# Side-chain substitutions in a nanobody against a Phaeodactylibacter sorting domain protein

A binder at this site must cover exposed strands on which nonpolar side chains lie among serines, threonines and a glutamate, burying the greasy surface without leaving polar groups unpaired. The target is a secretion system C-terminal sorting domain-containing protein from Phaeodactylibacter, and the binder is a nanobody (VHH). All structures and binding outcomes here are computed from modelled interfaces, not measured.

Target sequence: MKTLLLFVTILGLAATANPYASNHLQSEETLGGSITVENVVVLLTTTNDPSENILTIEVYDGAMVVMSFTGCGASVCRNNISLLANGTYSVVVTTDAGSFSGGITK

Starting nanobody: EVQLVESGGGLVQPGGSLRLSCAASGFTFSKYMMSWVRQAPGKGLEWIGRIGAIDIATYNPSLKSLVTISRDNSKNTLYLQMNSLRAEDTATYYCARDNGGDFSFDYWGQGTTVTVSS

Numbering is sequential along each chain and follows no antibody scheme. Substitutions are always in the binder, and each variant is built on and compared with the parent, the best design so far.

## Tyr32Arg + Ala53Ser

Tyr32 in CDR1 rests on target Ala63 and Met64. Ala53 in CDR2 touches target Val65 and hydrogen-bonds through its backbone to target Glu58. With Tyr32Arg + Ala53Ser in place, the binder appears in the prediction to underperform the parent badly. No reliable pose emerges. Both substitutions bring polar groups to nonpolar contacts, so either could be responsible.

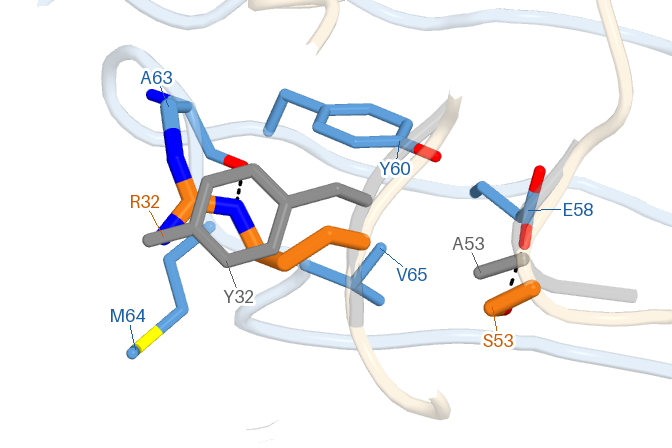
Ala53Ser and Tyr32Arg, with old side chains in gray, new ones in orange, and target Glu58, Tyr60, Ala63, Met64 and Val65 in blue. Each close-up shows one of several predicted models, with close polar atoms joined by dashes; the text counts only contacts that most of the models share.

## Lys31Leu + Ile54Lys

Binder Lys31 lies against target Met64 and Val65, pairing backbones with the latter. Binder Ile54 covers target Thr56, Glu58, Ser68 and Thr70. With Lys31Leu + Ile54Lys applied, predicted binding is greatly reduced. The placement is uncertain, but burying a charge at position 54 is one plausible cost.

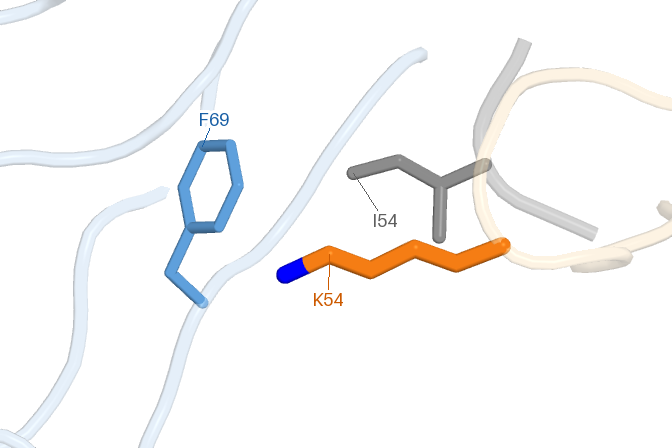
Ile54Lys with target Phe69, the parent overlaid on the new pose.

## Gly101Asn

Gly101 in CDR3 only grazes target Val92 and Ser101. It seems that Gly101Asn, when placed in the parent, is unfavorable to predicted binding. The new contacts cannot be assigned; perhaps the loop has trouble accommodating a polar amide here.

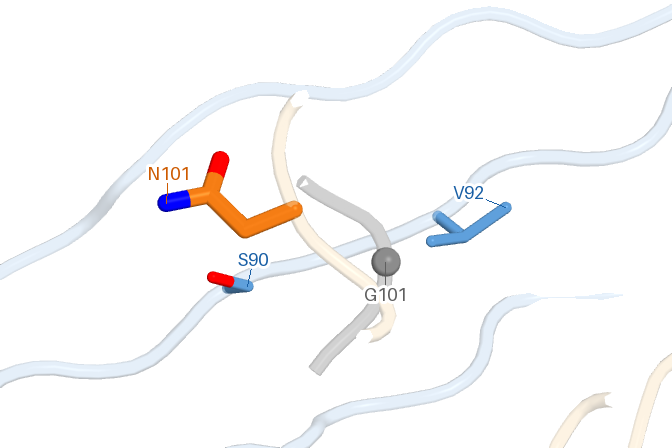
Gly101Asn with target Ser90 and Val92.

## Lys31Asn + Ala53Arg + Thr58Gln + Tyr107Val

Binder Lys31 and Ala53 both meet target Val65, while Thr58 sits on target Gly98 and Tyr107 brushes target Leu4. I'd call this set a heavy loser for predicted binding. The complex is poorly defined. Arginine may overfill the space at position 53, though the four effects cannot be separated.

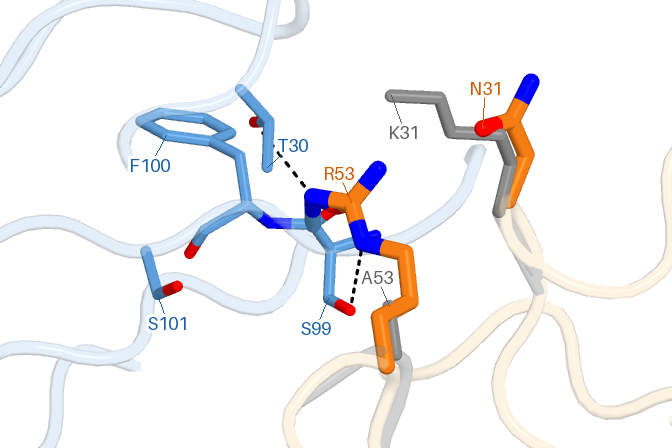
Ala53Arg and Lys31Asn with target Thr30, Ser99, Phe100 and Ser101, the parent overlaid on the new pose.

## Gly100Lys

Gly100 in CDR3 lies loosely over target Tyr60, Gly62, Ala63, Ser90 and Val92. With Gly100Lys in place, the modelled binder appears to underperform the parent. The lysine packs only against target Gly62, the pose moves, and binder Ile56 leaves target Leu55. A long, charged chain probably makes poor use of the nearby nonpolar surface.

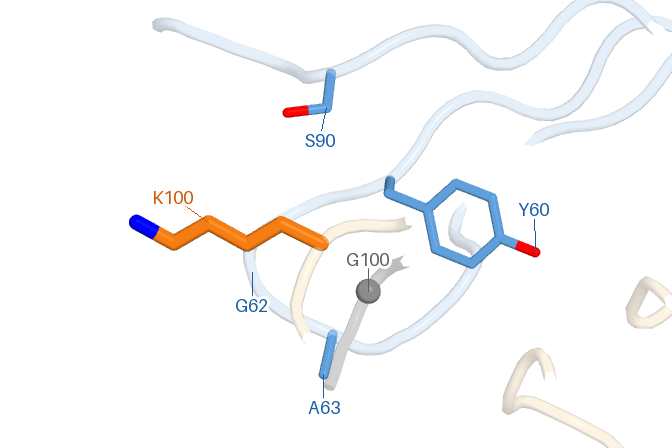
Gly100Lys with target Tyr60, Gly62, Ala63 and Ser90.

## Tyr59Asp + Tyr107Gly

Binder Tyr59 has no consistent target contact, and Tyr107 only skims target Leu4. With Tyr59Asp + Tyr107Gly applied, binding is expected to fall sharply, and no dependable pose remains. The contacts do not explain this; the rings may support the nanobody's own structure.

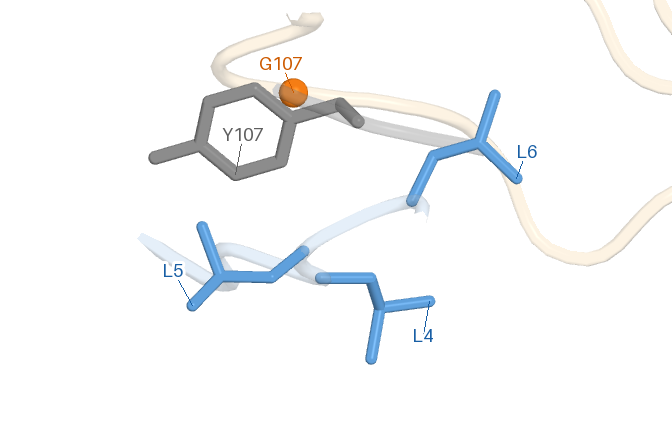
Tyr107Gly with target Leu4, Leu5 and Leu6.

## Lys31Thr + Tyr32Leu + Ala53Lys + Phe105Met

Binder Lys31, Tyr32 and Ala53 together cover target Ala63 through Val65, whereas binder Phe105 has no steady partner on the target. These substitutions seem highly unfavorable to predicted binding. The binder cannot be placed reliably, possibly because three contacts with one short segment change at once.

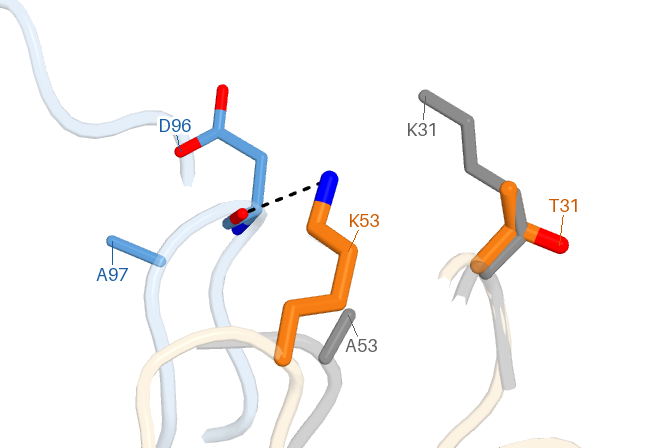
Ala53Lys and Lys31Thr with target Asp96 and Ala97, the parent overlaid on the new pose.

## Gly100Pro

Binder Gly100 makes only glancing contacts around target Tyr60 and Val92. I'd call Gly100Pro a winner for predicted binding. The pose adjusts, and the proline settles against target Tyr60. Its compact ring probably supplies the packing against this aromatic side chain that lysine does not, and may also stiffen CDR3. This variant becomes the parent.

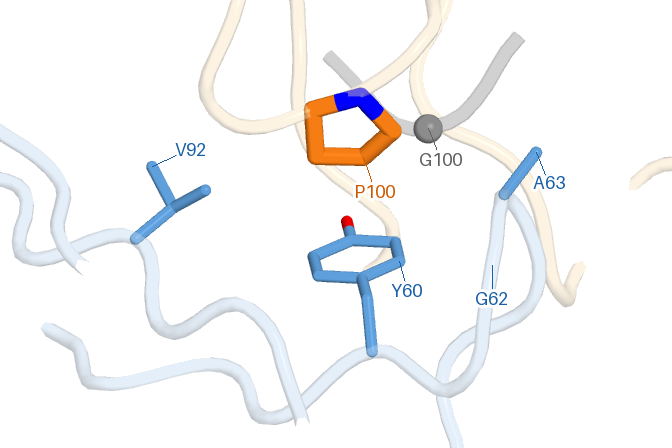
Gly100Pro with target Tyr60, Gly62, Ala63 and Val92.

## Ala53Leu + Asp106Asn

Binder Ala53 contacts target Glu58 and Val65, and Asp106 just reaches target Ala63. With Ala53Leu + Asp106Asn in place, the binder appears to fall far short of the parent in predicted binding. No trustworthy pose results. Leucine may be too long for position 53, or the aspartate may help shape CDR3.

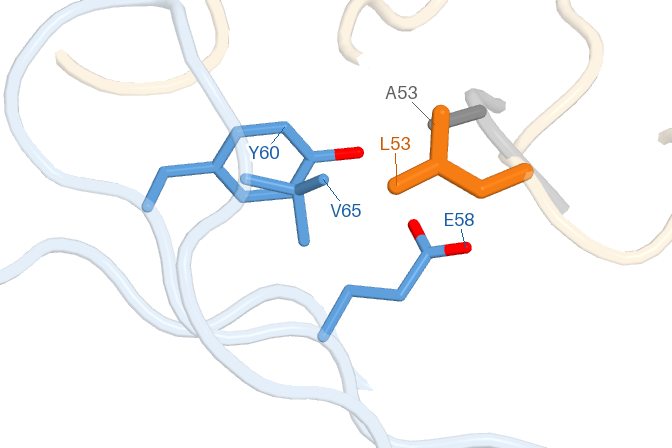
Ala53Leu with target Glu58, Tyr60 and Val65.

## Met33Leu + Ile56Tyr + Thr58Ile + Asn99Arg

Binder Met33 lies on target Tyr60 and Val92, and Ile56 on target Leu55, Thr56 and Thr94. Binder Thr58 meets target Gly98, while Asn99 grazes target Ala63. With all four substitutions applied, predicted binding is reduced.

In the shifted pose, Leu33 loses target Val92 and Ile58 adds target Leu25 and Ser99, while Tyr56 and Arg99 keep their predecessors' partners. These contacts point to no single cause.

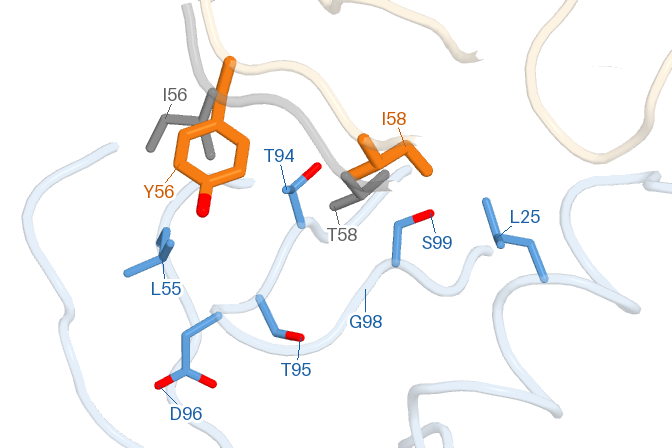
Ile56Tyr and Thr58Ile with target Leu25, Leu55, Thr94, Gly98 and Ser99.

## Ala53Val + Ile54Leu + Thr58Ser + Asn99Tyr

Binder Ala53 and Ile54 hold target Glu58 through backbone hydrogen bonds, Thr58 rests on target Gly98, and Asn99 hardly reaches target Ala63. It seems that this combination, when placed in the parent, is favorable to predicted binding.

Both backbone bonds survive a shift in pose. Val53 adds packing against target Glu58, although Leu54 packs only against target Thr56 and Ser68. Ser58 gains a hydrogen bond to target Ser99, and Tyr99 covers target Gly62 and Ala63. Closer packing and the added bond may share the credit. All four substitutions are carried forward.

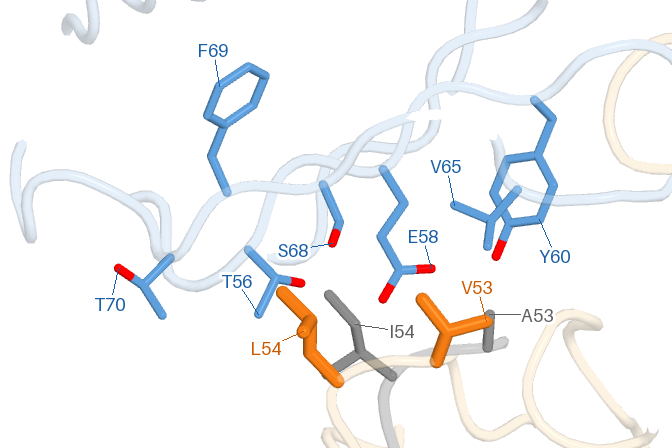
Ile54Leu and Ala53Val with target Thr56, Glu58, Val65 and Ser68.

## Leu54Ala + Pro100Gly

In the new parent, Leu54 lies on target Thr56 and Ser68, and Pro100 on target Tyr60 and Val92. I'd call Leu54Ala + Pro100Gly a major loser for predicted binding. The pose becomes indeterminate. Trimming both side chains probably removes packing from two loops, consistent with the earlier gain from proline alone.

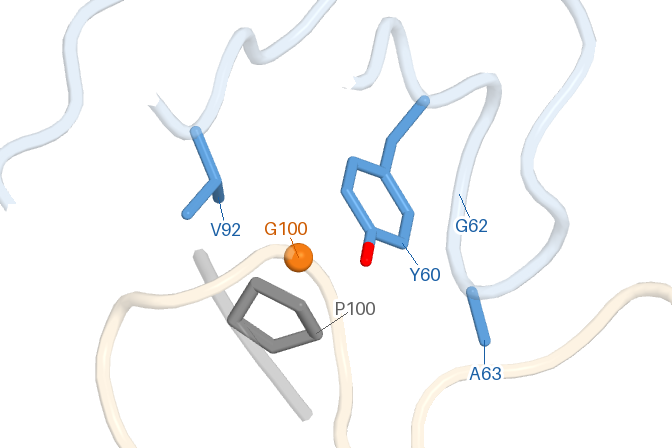
Pro100Gly with target Tyr60, Gly62, Ala63 and Val92.

## Lys31Arg + Leu54Ile

Binder Lys31 contacts target Met64 and Val65, and Leu54 contacts target Thr56, Glu58 and Ser68. With Lys31Arg + Leu54Ile in place, the modelled binder appears to underperform the parent. Yet as the pose moves, Arg31 adds a hydrogen bond to the backbone of target Val65, and Ile54 adds packing against target Glu58 and Thr70. These gains leave the decline unexplained.

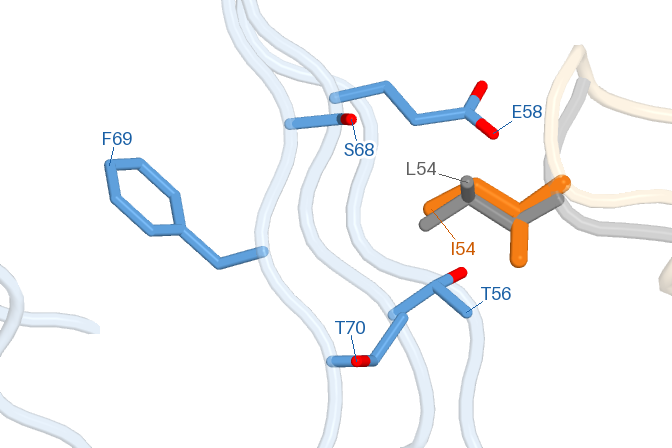
Leu54Ile with target Thr56, Glu58, Ser68 and Thr70.

## Gly52Tyr

Gly52 in CDR2 lightly touches target Glu58. With Gly52Tyr applied, predicted binding is strongly reduced. The tyrosine reaches target Val92 and Thr94 and hydrogen-bonds to target Ser99. However, the binder shifts: its Met33 loses target Val92, its Arg50 loses a hydrogen bond to target Ser99, and its Val53 stops packing against target Glu58. The ring apparently wins its contacts by displacing its neighbors.

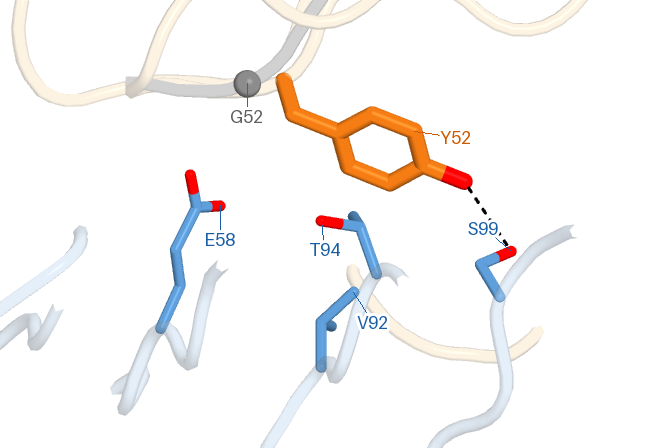
Gly52Tyr with target Glu58, Val92, Thr94 and Ser99.

## Met33Leu + Gly101Pro

Binder Met33 rests on target Tyr60 and Val92, and the Gly101 backbone now hydrogen-bonds to target Ser90. It seems that Met33Leu + Gly101Pro is favorable to predicted binding.

In the adjusted pose, Leu33 keeps both partners. Pro101 lies against target Ser90, Ser101 and Gly102, with a backbone hydrogen bond to target Ser101, and binder Pro100 gains target Ser90. Consecutive prolines may hold CDR3 in a shape that fits the strands, although neither substitution is tested alone. This variant becomes the parent.

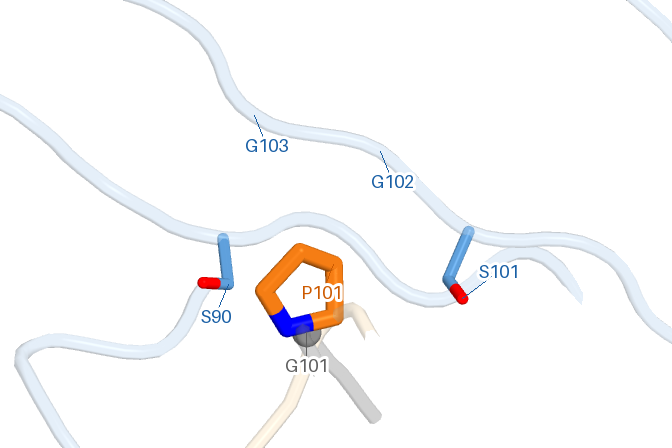
Gly101Pro with target Ser90, Ser101, Gly102 and Gly103.

## Leu54Ile + Asp55Gly + Tyr99Leu + Pro100Gly

Binder Leu54 now covers target Thr56, Ser68 and Thr70, while binder Asp55 makes no lasting contact. Tyr99 lies on target Gly62 and Ala63, and Pro100 on target Tyr60, Ser90 and Val92. I'd call this set a severe loser for predicted binding. No convincing pose is found. Two new glycines may loosen the loops, besides removing the proline's packing.

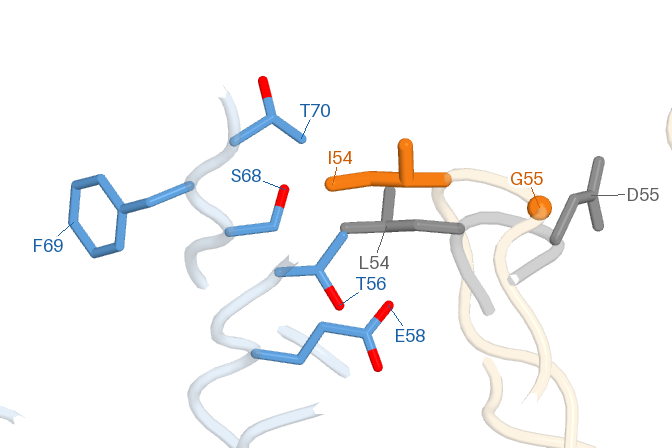
Leu54Ile and Asp55Gly with target Thr56, Glu58, Ser68 and Thr70.

## Ser58Tyr + Tyr99Trp

Binder Ser58 touches target Gly98 and hydrogen-bonds to target Ser99; binder Tyr99 covers target Gly62 and Ala63. With Ser58Tyr + Tyr99Trp in place, the binder appears to trail the parent by a wide margin in predicted binding. Both rings contact the same partners as before, but the hydrogen bond disappears and the pose moves. The lost bond or the added bulk could be responsible.

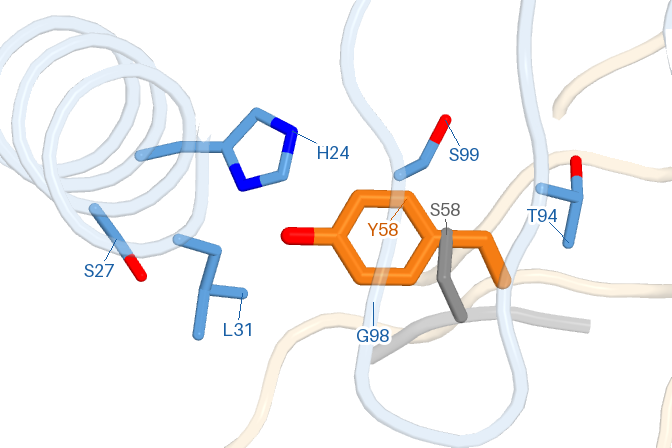
Ser58Tyr with target His24, Ser27, Gly98 and Ser99.

## Leu33Lys + Pro101Ser + Phe103Tyr + Phe105Thr

Binder Leu33 meets target Tyr60 and Val92, and Pro101 meets target Ser90, Ser101 and Gly102. Binder Phe103 lies on target Asn18, Tyr20 and Ala21, while Phe105 has no regular target contact. With these substitutions applied, expected binding is much reduced. The binding geometry is unresolved. Every change adds polarity, and a charge at position 33 may be especially costly.

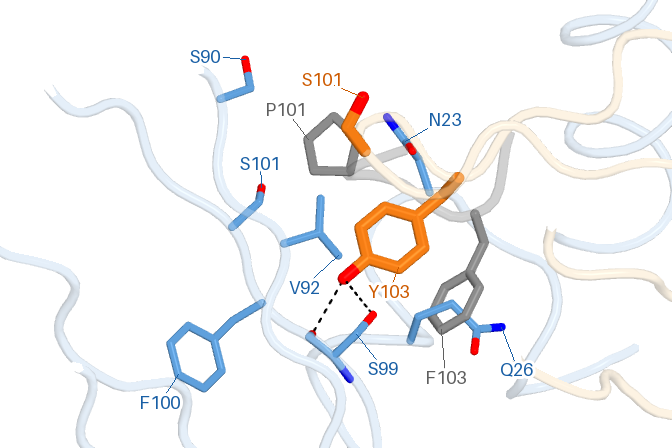
Phe103Tyr and Pro101Ser with target Asn23, Gln26, Ser90, Val92 and Ser101.

## Tyr32Phe + Arg50Ile

Binder Tyr32 rests on target Ala63 and Met64, and Arg50 hydrogen-bonds to target Ser99. It seems that Tyr32Phe + Arg50Ile, when placed in the parent, is unfavorable to predicted binding. Phe32 preserves the ring's contacts, but Ile50 only skims target His24 and Ser99. The pose shifts, and both CDR3 prolines lose target Ser90. The missing arginine bond is a plausible cause, though it is not isolated.

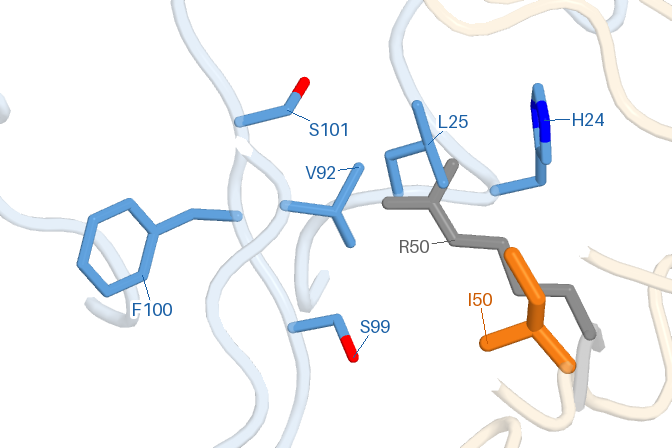
Arg50Ile with target His24, Leu25, Val92 and Ser99.

## Met33Leu + Ala53Val + Ile54Leu + Thr58Ser + Asn99Tyr + Gly100Pro + Gly101Pro

The best design overall carries these seven substitutions. It is predicted to bind far better than the starting nanobody, and its interface is modelled with confidence.

Final sequence: EVQLVESGGGLVQPGGSLRLSCAASGFTFSKYLMSWVRQAPGKGLEWIGRIGVLDIASYNPSLKSLVTISRDNSKNTLYLQMNSLRAEDTATYYCARDYPPDFSFDYWGQGTTVTVSS

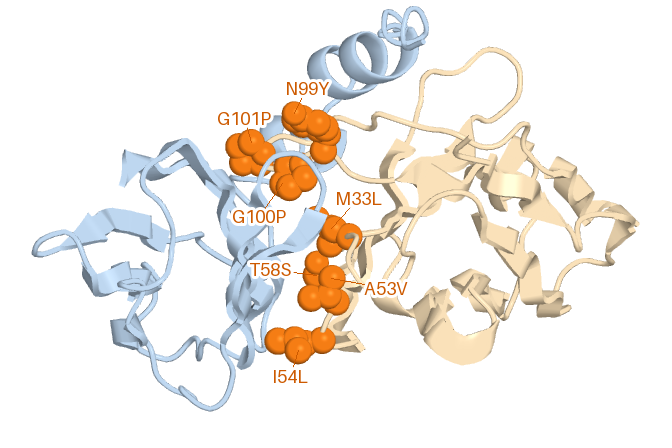
The whole final complex, with the target in pale blue, the binder in pale orange, and side chains that differ from the start as orange spheres.

## What this target wants from a binder

The predictions favor compact nonpolar side chains over target Tyr60 and Val92, supplied by binder Leu33 and Pro100, with Pro101 extending the contact across target Ser90, Ser101 and Gly102. Only Pro100 has its benefit shown in isolation. Aromatic rings serve around this center: binder Tyr32 and Tyr99 cover target Gly62 through Met64, and binder Phe103 lies around target Tyr20.

In CDR2, the favored design has valine at 53 and leucine at 54, both bonding through the backbone to target Glu58, and isoleucine at 56 against target Thr56 and Thr94. It also keeps polar partners, binder Arg50 and Ser58, for target Ser99. Elsewhere, binder Lys31 pairs backbones with target Val65, and framework Lys64 forms a salt bridge with target Glu29.

The predictions argue most directly against tyrosine at binder position 52, lysine or glycine at 100, and asparagine at 101. Combined variants suggest, less firmly, avoiding positive charge at 32, 33, 53 and 54, long side chains at 53, and bulk at 58. New contacts alone are a poor guide: the favored variants add packing while keeping the hydrogen bonds to target Glu58, Val65 and Ser99.